Engineer: The target is a metazoan fibrinogen C-terminal domain-containing protein: MESDGGGWMVFQRRYNGSEEFYRDWQDYADGFGSIASEFWLGNDLLHNITASHPHKMRVDLEDFEGNSTYAEYTDFSIADAGDFYRLHIAGYSGTAGDSMLGHNGHPFTTKDADHDTSAVNCAVNYRGAWWYTACHKSNLNGAYLGGIHSSYADGIEWFTFRGHYYSLKYTEMKIQPM

The starting design is a 72-residue minibinder: QLEAKKEILESNAKFKKEVDKYAKESGFDLIKFSLRQLKRLFKFLYETGGINISKEIYEEQIARVEEALKKQ

Predicted starting complex, target first:
Amino acid sequence: MESDGGGWMVFQRRYNGSEEFYRDWQDYADGFGSIASEFWLGNDLLHNITASHPHKMRVDLEDFEGNSTYAEYTDFSIADAGDFYRLHIAGYSGTAGDSMLGHNGHPFTTKDADHDTSAVNCAVNYRGAWWYTACHKSNLNGAYLGGIHSSYADGIEWFTFRGHYYSLKYTEMKIQPM
Amino acid sequence: QLEAKKEILESNAKFKKEVDKYAKESGFDLIKFSLRQLKRLFKFLYETGGINISKEIYEEQIARVEEALKKQ
Repeated sequence: MESDGGGWMVFQRRYNGSEEFYRDWQDYADGFGSIASEFWLGNDLLHNITASHPHKMRVDLEDFEGNSTYAEYTDFSIADAGDFYRLHIAGYSGTAGDSMLGHNGHPFTTKDADHDTSAVNCAVNYRGAWWYTACHKSNLNGAYLGGIHSSYADGIEWFTFRGHYYSLKYTEMKIQPM
Repeated sequence: QLEAKKEILESNAKFKKEVDKYAKESGFDLIKFSLRQLKRLFKFLYETGGINISKEIYEEQIARVEEALKKQ
């Protein structure tokens, strides 16, 4: 908790593929997984937290070759369920490159609740759940494919770090009050 | 149920002290959270060390939330 400036509340973690992230809307609303392991905190809780007080957001990423990078955003919140947990994000800094500002203003999409701007359900096509457009530059809730993979963009991806054919080893998404 | 939430937040002095400290530091109004959201938050805080309470206190307060959820 202190290695990245301290005081962060983690809301997503991936590191070994033990938890299923290809889940329904209600699971993403409620949260799933073990907080000590791989998990998603839950969109309802995340909304209440980020709507109550301004928060910045940080993403820590690691590949299988020992490279670590991060992205920070000075503004992060999501809307309530009535507005489909719509993403508000701004103010990029970091070493990973920005793969998330393009998702600003988009609703959350799961395999059973399609709110993206594509004719197809991006969550089905890219095996995840996210604030999809048509469809994504980041897919951190995607399939744990263990590095290089031949399928297009369906892994745990951050485009500006390893592209759309490399599923990352480690992710952590976290928020801190401003 | 507002009354159930107040009982959960007030029923143990050590729990109340730790949760109130966290809520003040984070700017949260915990009464606005649903019982299900409070359960998830308490688990998160306990497991990450965000509140410093014994396992016994934690389990007792979670049981109170679970009982309240059954009555919804």

Where do they meet?

Analyst: The binder's third helix and the preceding loop lie against the target helix bearing Asp44, Leu45, Asn48 and Ile49, and extend to target Met9 and Ile35. All structures and outcomes here are computed predictions, not measurements.

Engineer: Call the best design so far the parent. The first round puts tyrosine in place of Phe44, which rests on target Met9 and Ile35. Is predicted binding worse?

Analyst: No, far better, and this becomes the parent. Tyr44 keeps those contacts, adds target Leu41 and hydrogen-bonds to the backbone of target Val10. The hydroxyl probably anchors a ring that already fits.

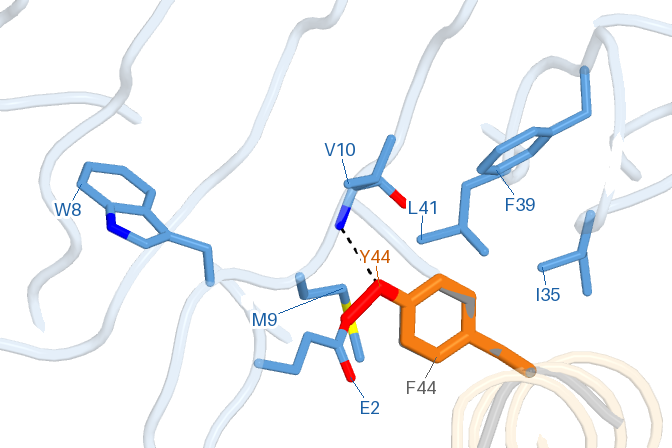
Tyrosine (orange) in place of Phe44 (gray), with target residues including Met9, Val10 and Ile35 in blue. The close-ups each come from a single predicted structure, whose polar contacts are dashed; some don't hold up in repeat predictions, and the text doesn't count them.

Engineer: Predict the consequence of methionine in place of that Tyr44, plus isoleucine in place of Thr48, which grazes target Glu2 and Ile35.

Analyst: Probably weaker engagement, so the parent stays. Met44 covers the same patch without the hydrogen bond, while Ile48 only brushes target Trp8. The lost bond may matter, but neither replacement is isolated.

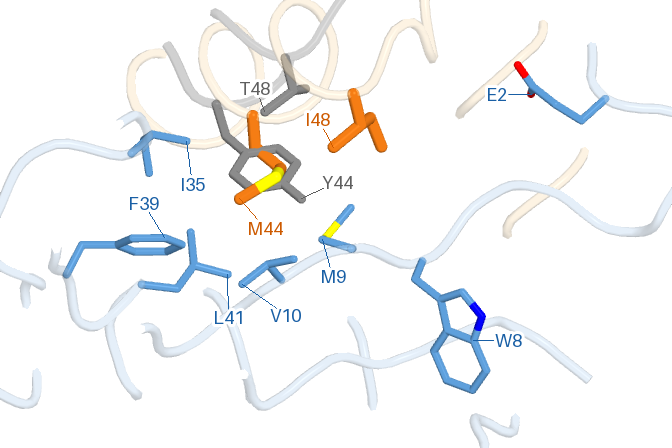
Methionine and isoleucine in place of Tyr44 and Thr48, with target Trp8, Val10 and Ile35.

Engineer: Were the binder to carry tryptophan in place of Ser26, which hardly reaches target His53 from the second helix, how would it fare?

Analyst: Likely better, and it is kept. Trp26 lies against target Trp8, Met9, His55, Ile175, Gln176 and Pro177, presumably burying surface that serine leaves open.

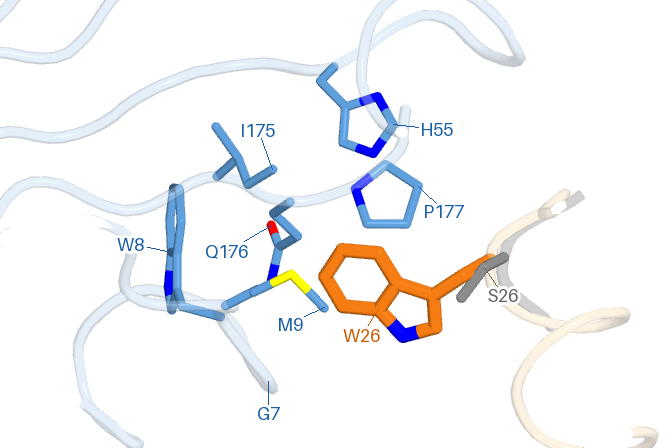
Tryptophan in place of Ser26, with target Met9, His55 and Pro177.

Engineer: Next comes valine in place of Phe28, a loop residue touching target Met9 and Ile49, with lysine in place of Arg36, which skims target Asp30. Is binding worse?

Analyst: No, it is predicted to be better, and both carry forward. Val28 retains Ile49, Lys36 forms a salt bridge with Asp30, and binder Trp26 gains Ile49. The charge pairing plausibly helps, though either replacement could be responsible.

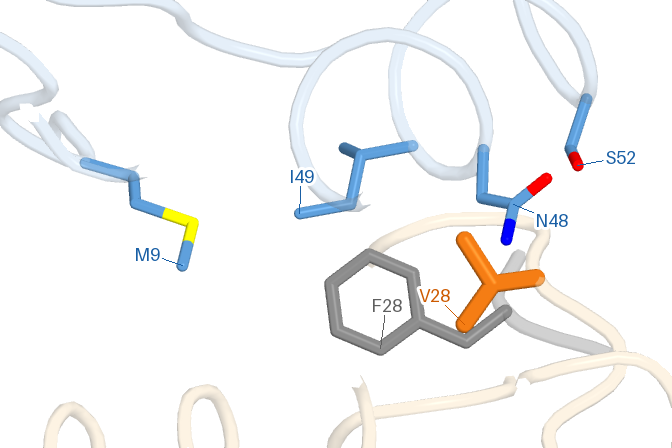
Valine in place of Phe28, with target Met9 and Ile49.

Engineer: Predict the effect of histidine in place of Phe33, the loop residue against target Leu45, Asn48 and Ile49.

Analyst: Probably weaker engagement, so Phe33 stays. His33 keeps only Asn48. Its smaller, more polar ring seems poorly suited to the hydrophobic face of that helix.

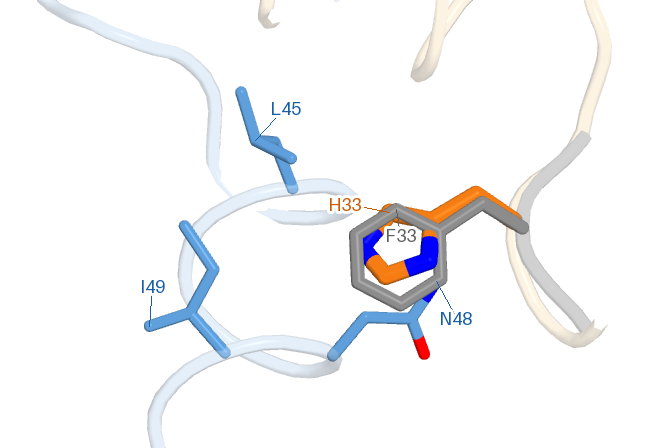
Histidine in place of Phe33, with target Leu45, Asn48 and Ile49.

Engineer: How would the binder fare with phenylalanine in place of Thr48, which just brushes target Ile35?

Analyst: Likely far worse than the parent, so it is dropped. Phe48 gains packing against target Ile35 and Ala36, so the contacts don't explain the decline.

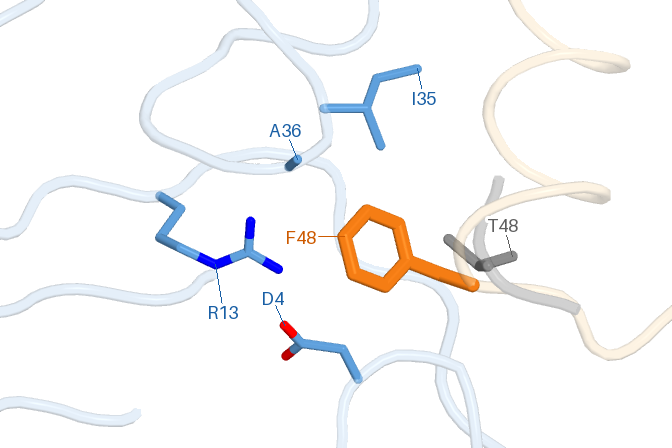
Phenylalanine in place of Thr48, with target Ile35 and Ala36.

Engineer: Binder Leu41 sits in the third helix against target Leu45. Is binding worse with threonine in its place?

Analyst: Yes, predicted to be far worse, and leucine remains. Thr41 scarcely reaches Leu45, and binder Phe33, Lys36 and Gln37 lose some packing. Threonine branches close to the backbone, which may unsettle this helix.

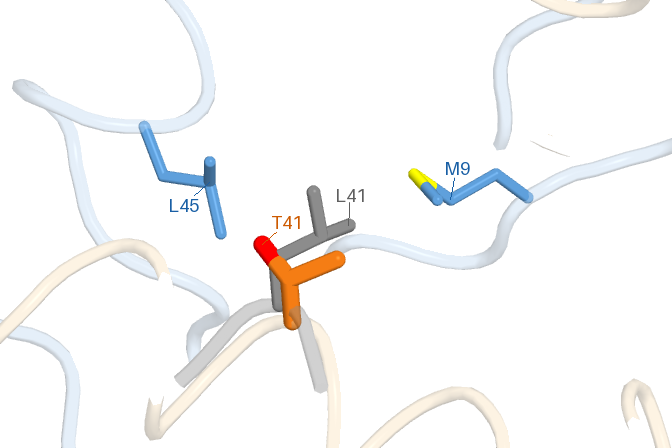
Threonine in place of binder Leu41, with target Met9 and Leu45.

Engineer: Binder Gln37 touches target Asp44 and Leu45 and hydrogen-bonds to Asn48, while binder Gly50, in a loop, has no lasting contact. Predict the consequence of aspartate in place of Gln37 and phenylalanine in place of Gly50.

Analyst: Probably stronger engagement, and both join the parent. Phe50 settles on target Gly7, Trp8 and Met9. Asp37 keeps glutamine's contacts but brings a like charge near Asp44. The new packing may outweigh that repulsion, although the contributions can't be separated.

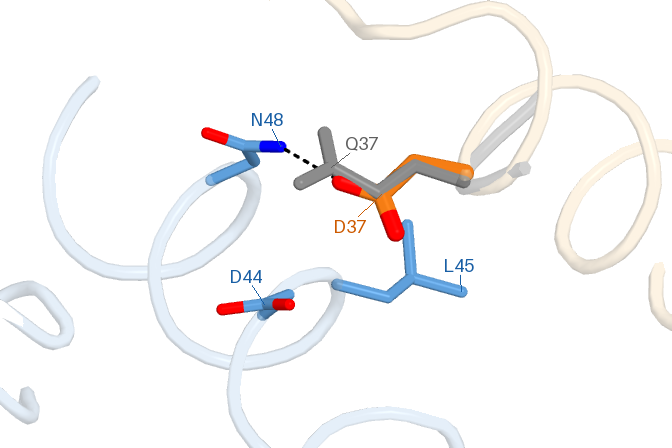
Aspartate in place of Gln37, with target Asp44, Leu45 and Asn48.

Engineer: Were the binder to carry tyrosine in place of that Asp37, how would it fare?

Analyst: Likely far worse, so aspartate stays. Tyr37 hydrogen-bonds to target Asp44 but loses Leu45 and the bond to Asn48. Relieving the repulsion apparently doesn't repay those losses.

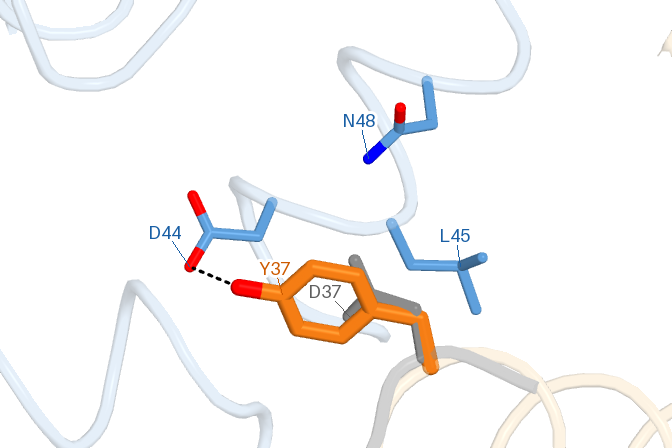
Tyrosine in place of Asp37, with target Asp44, Leu45 and Asn48.

Engineer: Take phenylalanine in place of the same Asp37, with histidine in place of Gly27, a loop residue grazing target Ser52 and His53. Is that worse?

Analyst: Yes, modelled binding is worse, and neither is kept. His27 touches His53 and hydrogen-bonds to Ser52 through backbone. Phe37 meets target Asp44 and Asn48 but gives up Leu45 and the Asn48 hydrogen bond, a possible cause given the tyrosine result.

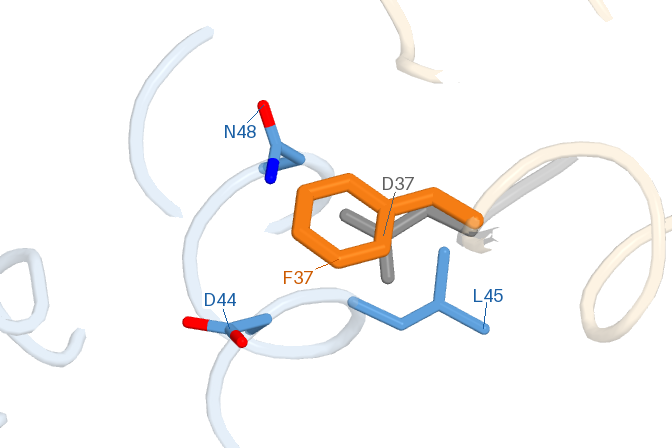
Phenylalanine in place of Asp37, with target Asp44, Leu45 and Asn48.

Engineer: Predict the effect of isoleucine in place of Phe33, now resting on target Leu45 and Asn48.

Analyst: Probably much weaker engagement, leaving the parent unchanged. Ile33 touches only Asn48, and binder Tyr22 and Phe50 lose target Met9 and Trp8, respectively. Hydrophobicity seems insufficient without the reach to Leu45.

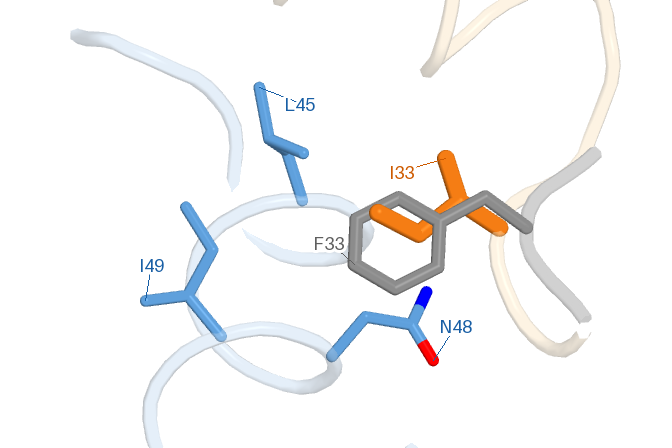
Isoleucine in place of Phe33, with target Leu45, Asn48 and Ile49.

Engineer: Binder Lys36 now forms salt bridges with target Asp30 and Asp44. How would isoleucine in its place fare?

Analyst: Likely worse, so lysine stays. Ile36 makes no lasting contact, and binder Arg40 shifts toward Asp30, losing target Leu45 and its bond to the Trp40 backbone. These acidic residues probably favor a long, positive partner.

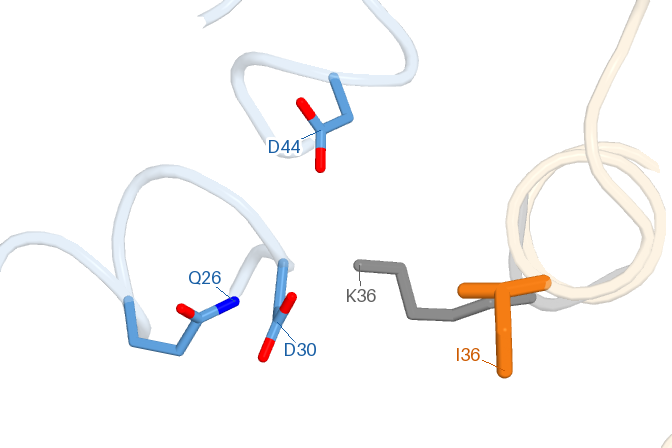
Isoleucine in place of Lys36, with target Asp30 and Asp44.

Engineer: Is binding worse with tryptophan in place of Phe33, the ring on target Leu45 and Asn48?

Analyst: No, the predictions are comparable, and the parent keeps phenylalanine. Trp33 holds both contacts and adds target Ile49. Either large aromatic ring appears able to cover Leu45.

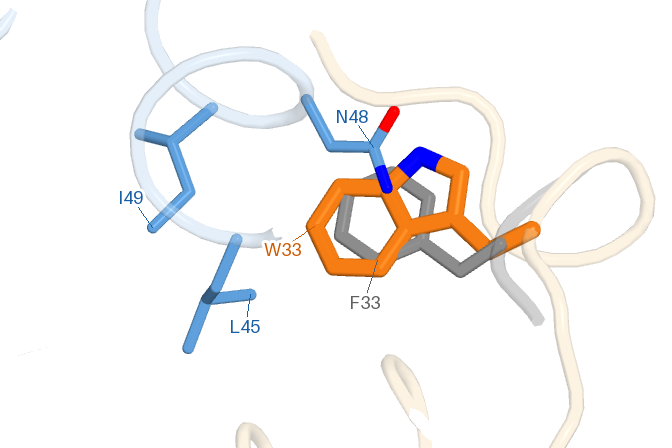
Tryptophan in place of Phe33, with target Leu45, Asn48 and Ile49.

Engineer: Predict the consequence of asparagine in place of binder Leu41, still against target Leu45.

Analyst: Probably no real change in engagement, so the parent stands. Asn41 maintains that contact, while binder Val28 and Lys43 pick up target Ile49 and Ile35, respectively. Asparagine resembles leucine in outline, suggesting that shape matters more than polarity here.

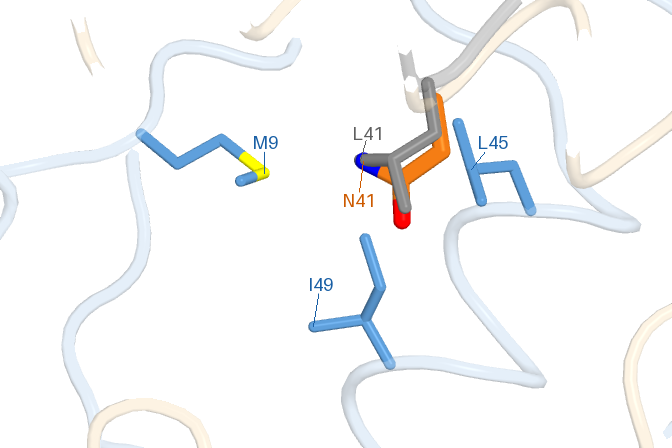
Asparagine in place of binder Leu41, with target Met9, Leu45 and Ile49.

Engineer: And were the binder to carry tryptophan in place of that leucine?

Analyst: Likely far worse, and it is set aside. Trp41 meets target Met9 and Ile49 instead of Leu45, and binder Tyr22, Arg40 and Phe50 lose contacts. The bulky ring may displace its neighbors.

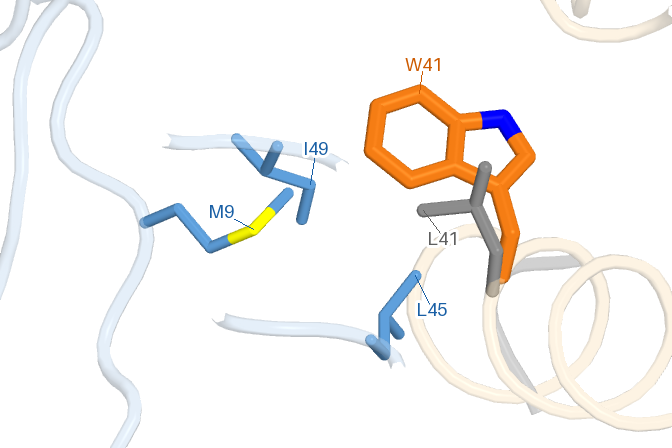
Tryptophan in place of binder Leu41, with target Met9, Leu45 and Ile49.

Engineer: Is binding worse with glycine in place of Trp26, which covers target Met9, His55 and Ile175 through Pro177?

Analyst: Yes, it is expected to be worse, so tryptophan remains. Gly26 merely skims target His53 and Pro177, and binder Phe50 loses Met9. Glycine probably uncovers the patch and may loosen the helix.

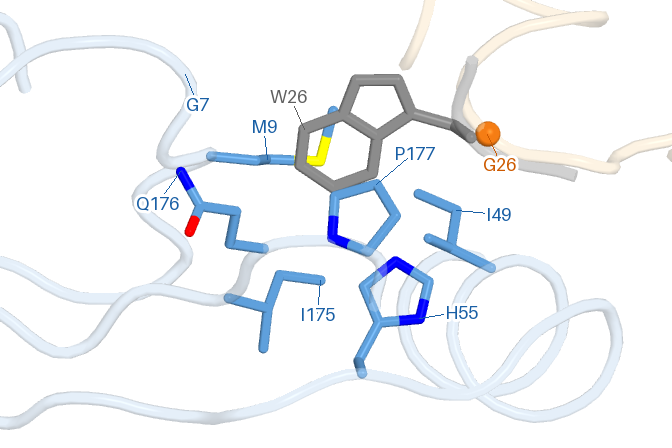
Glycine in place of Trp26, with target Met9, His55 and Pro177.

Engineer: Binder Asp37 hydrogen-bonds to target Asn48, and binder Tyr44 to the target's Val10 backbone. Predict the effect of isoleucine in place of Asp37 with histidine in place of Tyr44.

Analyst: Probably weaker engagement, and neither carries forward. Both new side chains preserve the packing but lose those hydrogen bonds, and binder Phe33 leaves target Leu45. The missing bonds are a plausible cause, though each replacement's share is unknown.

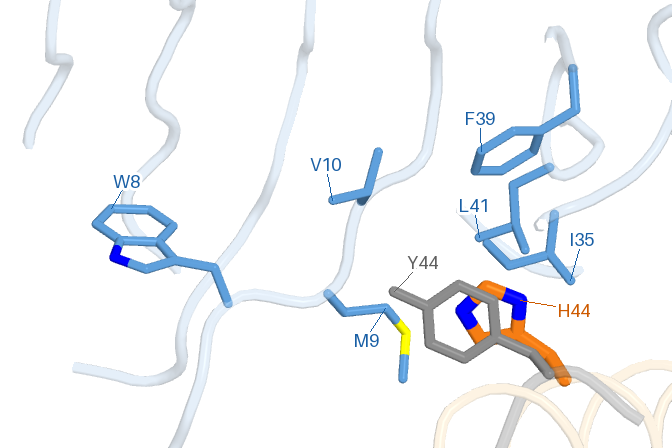
Histidine in place of Tyr44, with target Met9, Val10, Ile35 and Phe39.

Engineer: Which design ranks best overall?

Analyst: The one carrying Trp26, Val28, Lys36, Asp37, Tyr44 and Phe50, with a confidently modelled interface and far better predicted binding than the start: QLEAKKEILESNAKFKKEVDKYAKEWGVDLIKFSLKDLKRLFKYLYETGFINISKEIYEEQIARVEEALKKQ

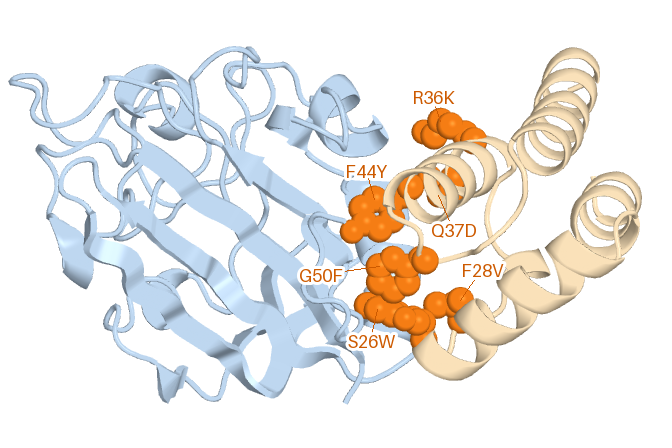
The final complex, with the target pale blue, the binder pale orange and side chains that differ from the start as orange spheres.

Engineer: What does this target want from a binder?

Analyst: The predictions favor aromatic residues around target Met9: tryptophan at binder position 26, tyrosine at 44 to bond with the Val10 backbone, and possibly phenylalanine at 50. Along the target's Leu45 helix, they favor a large aromatic ring at binder position 33, a leucine-like shape at 41, and a compact hydrogen-bonding partner for Asn48 at 37. Binder Lys36 pairs with the target's aspartates, while Arg40, never varied, bonds to the target backbone.

They disfavor glycine at binder position 26, histidine or isoleucine at 33, isoleucine at 36, tyrosine at 37, threonine or tryptophan at 41, and phenylalanine at 48. Replacements that give up Tyr44's hydrogen bond also look unfavorable, though that evidence comes partly from paired changes.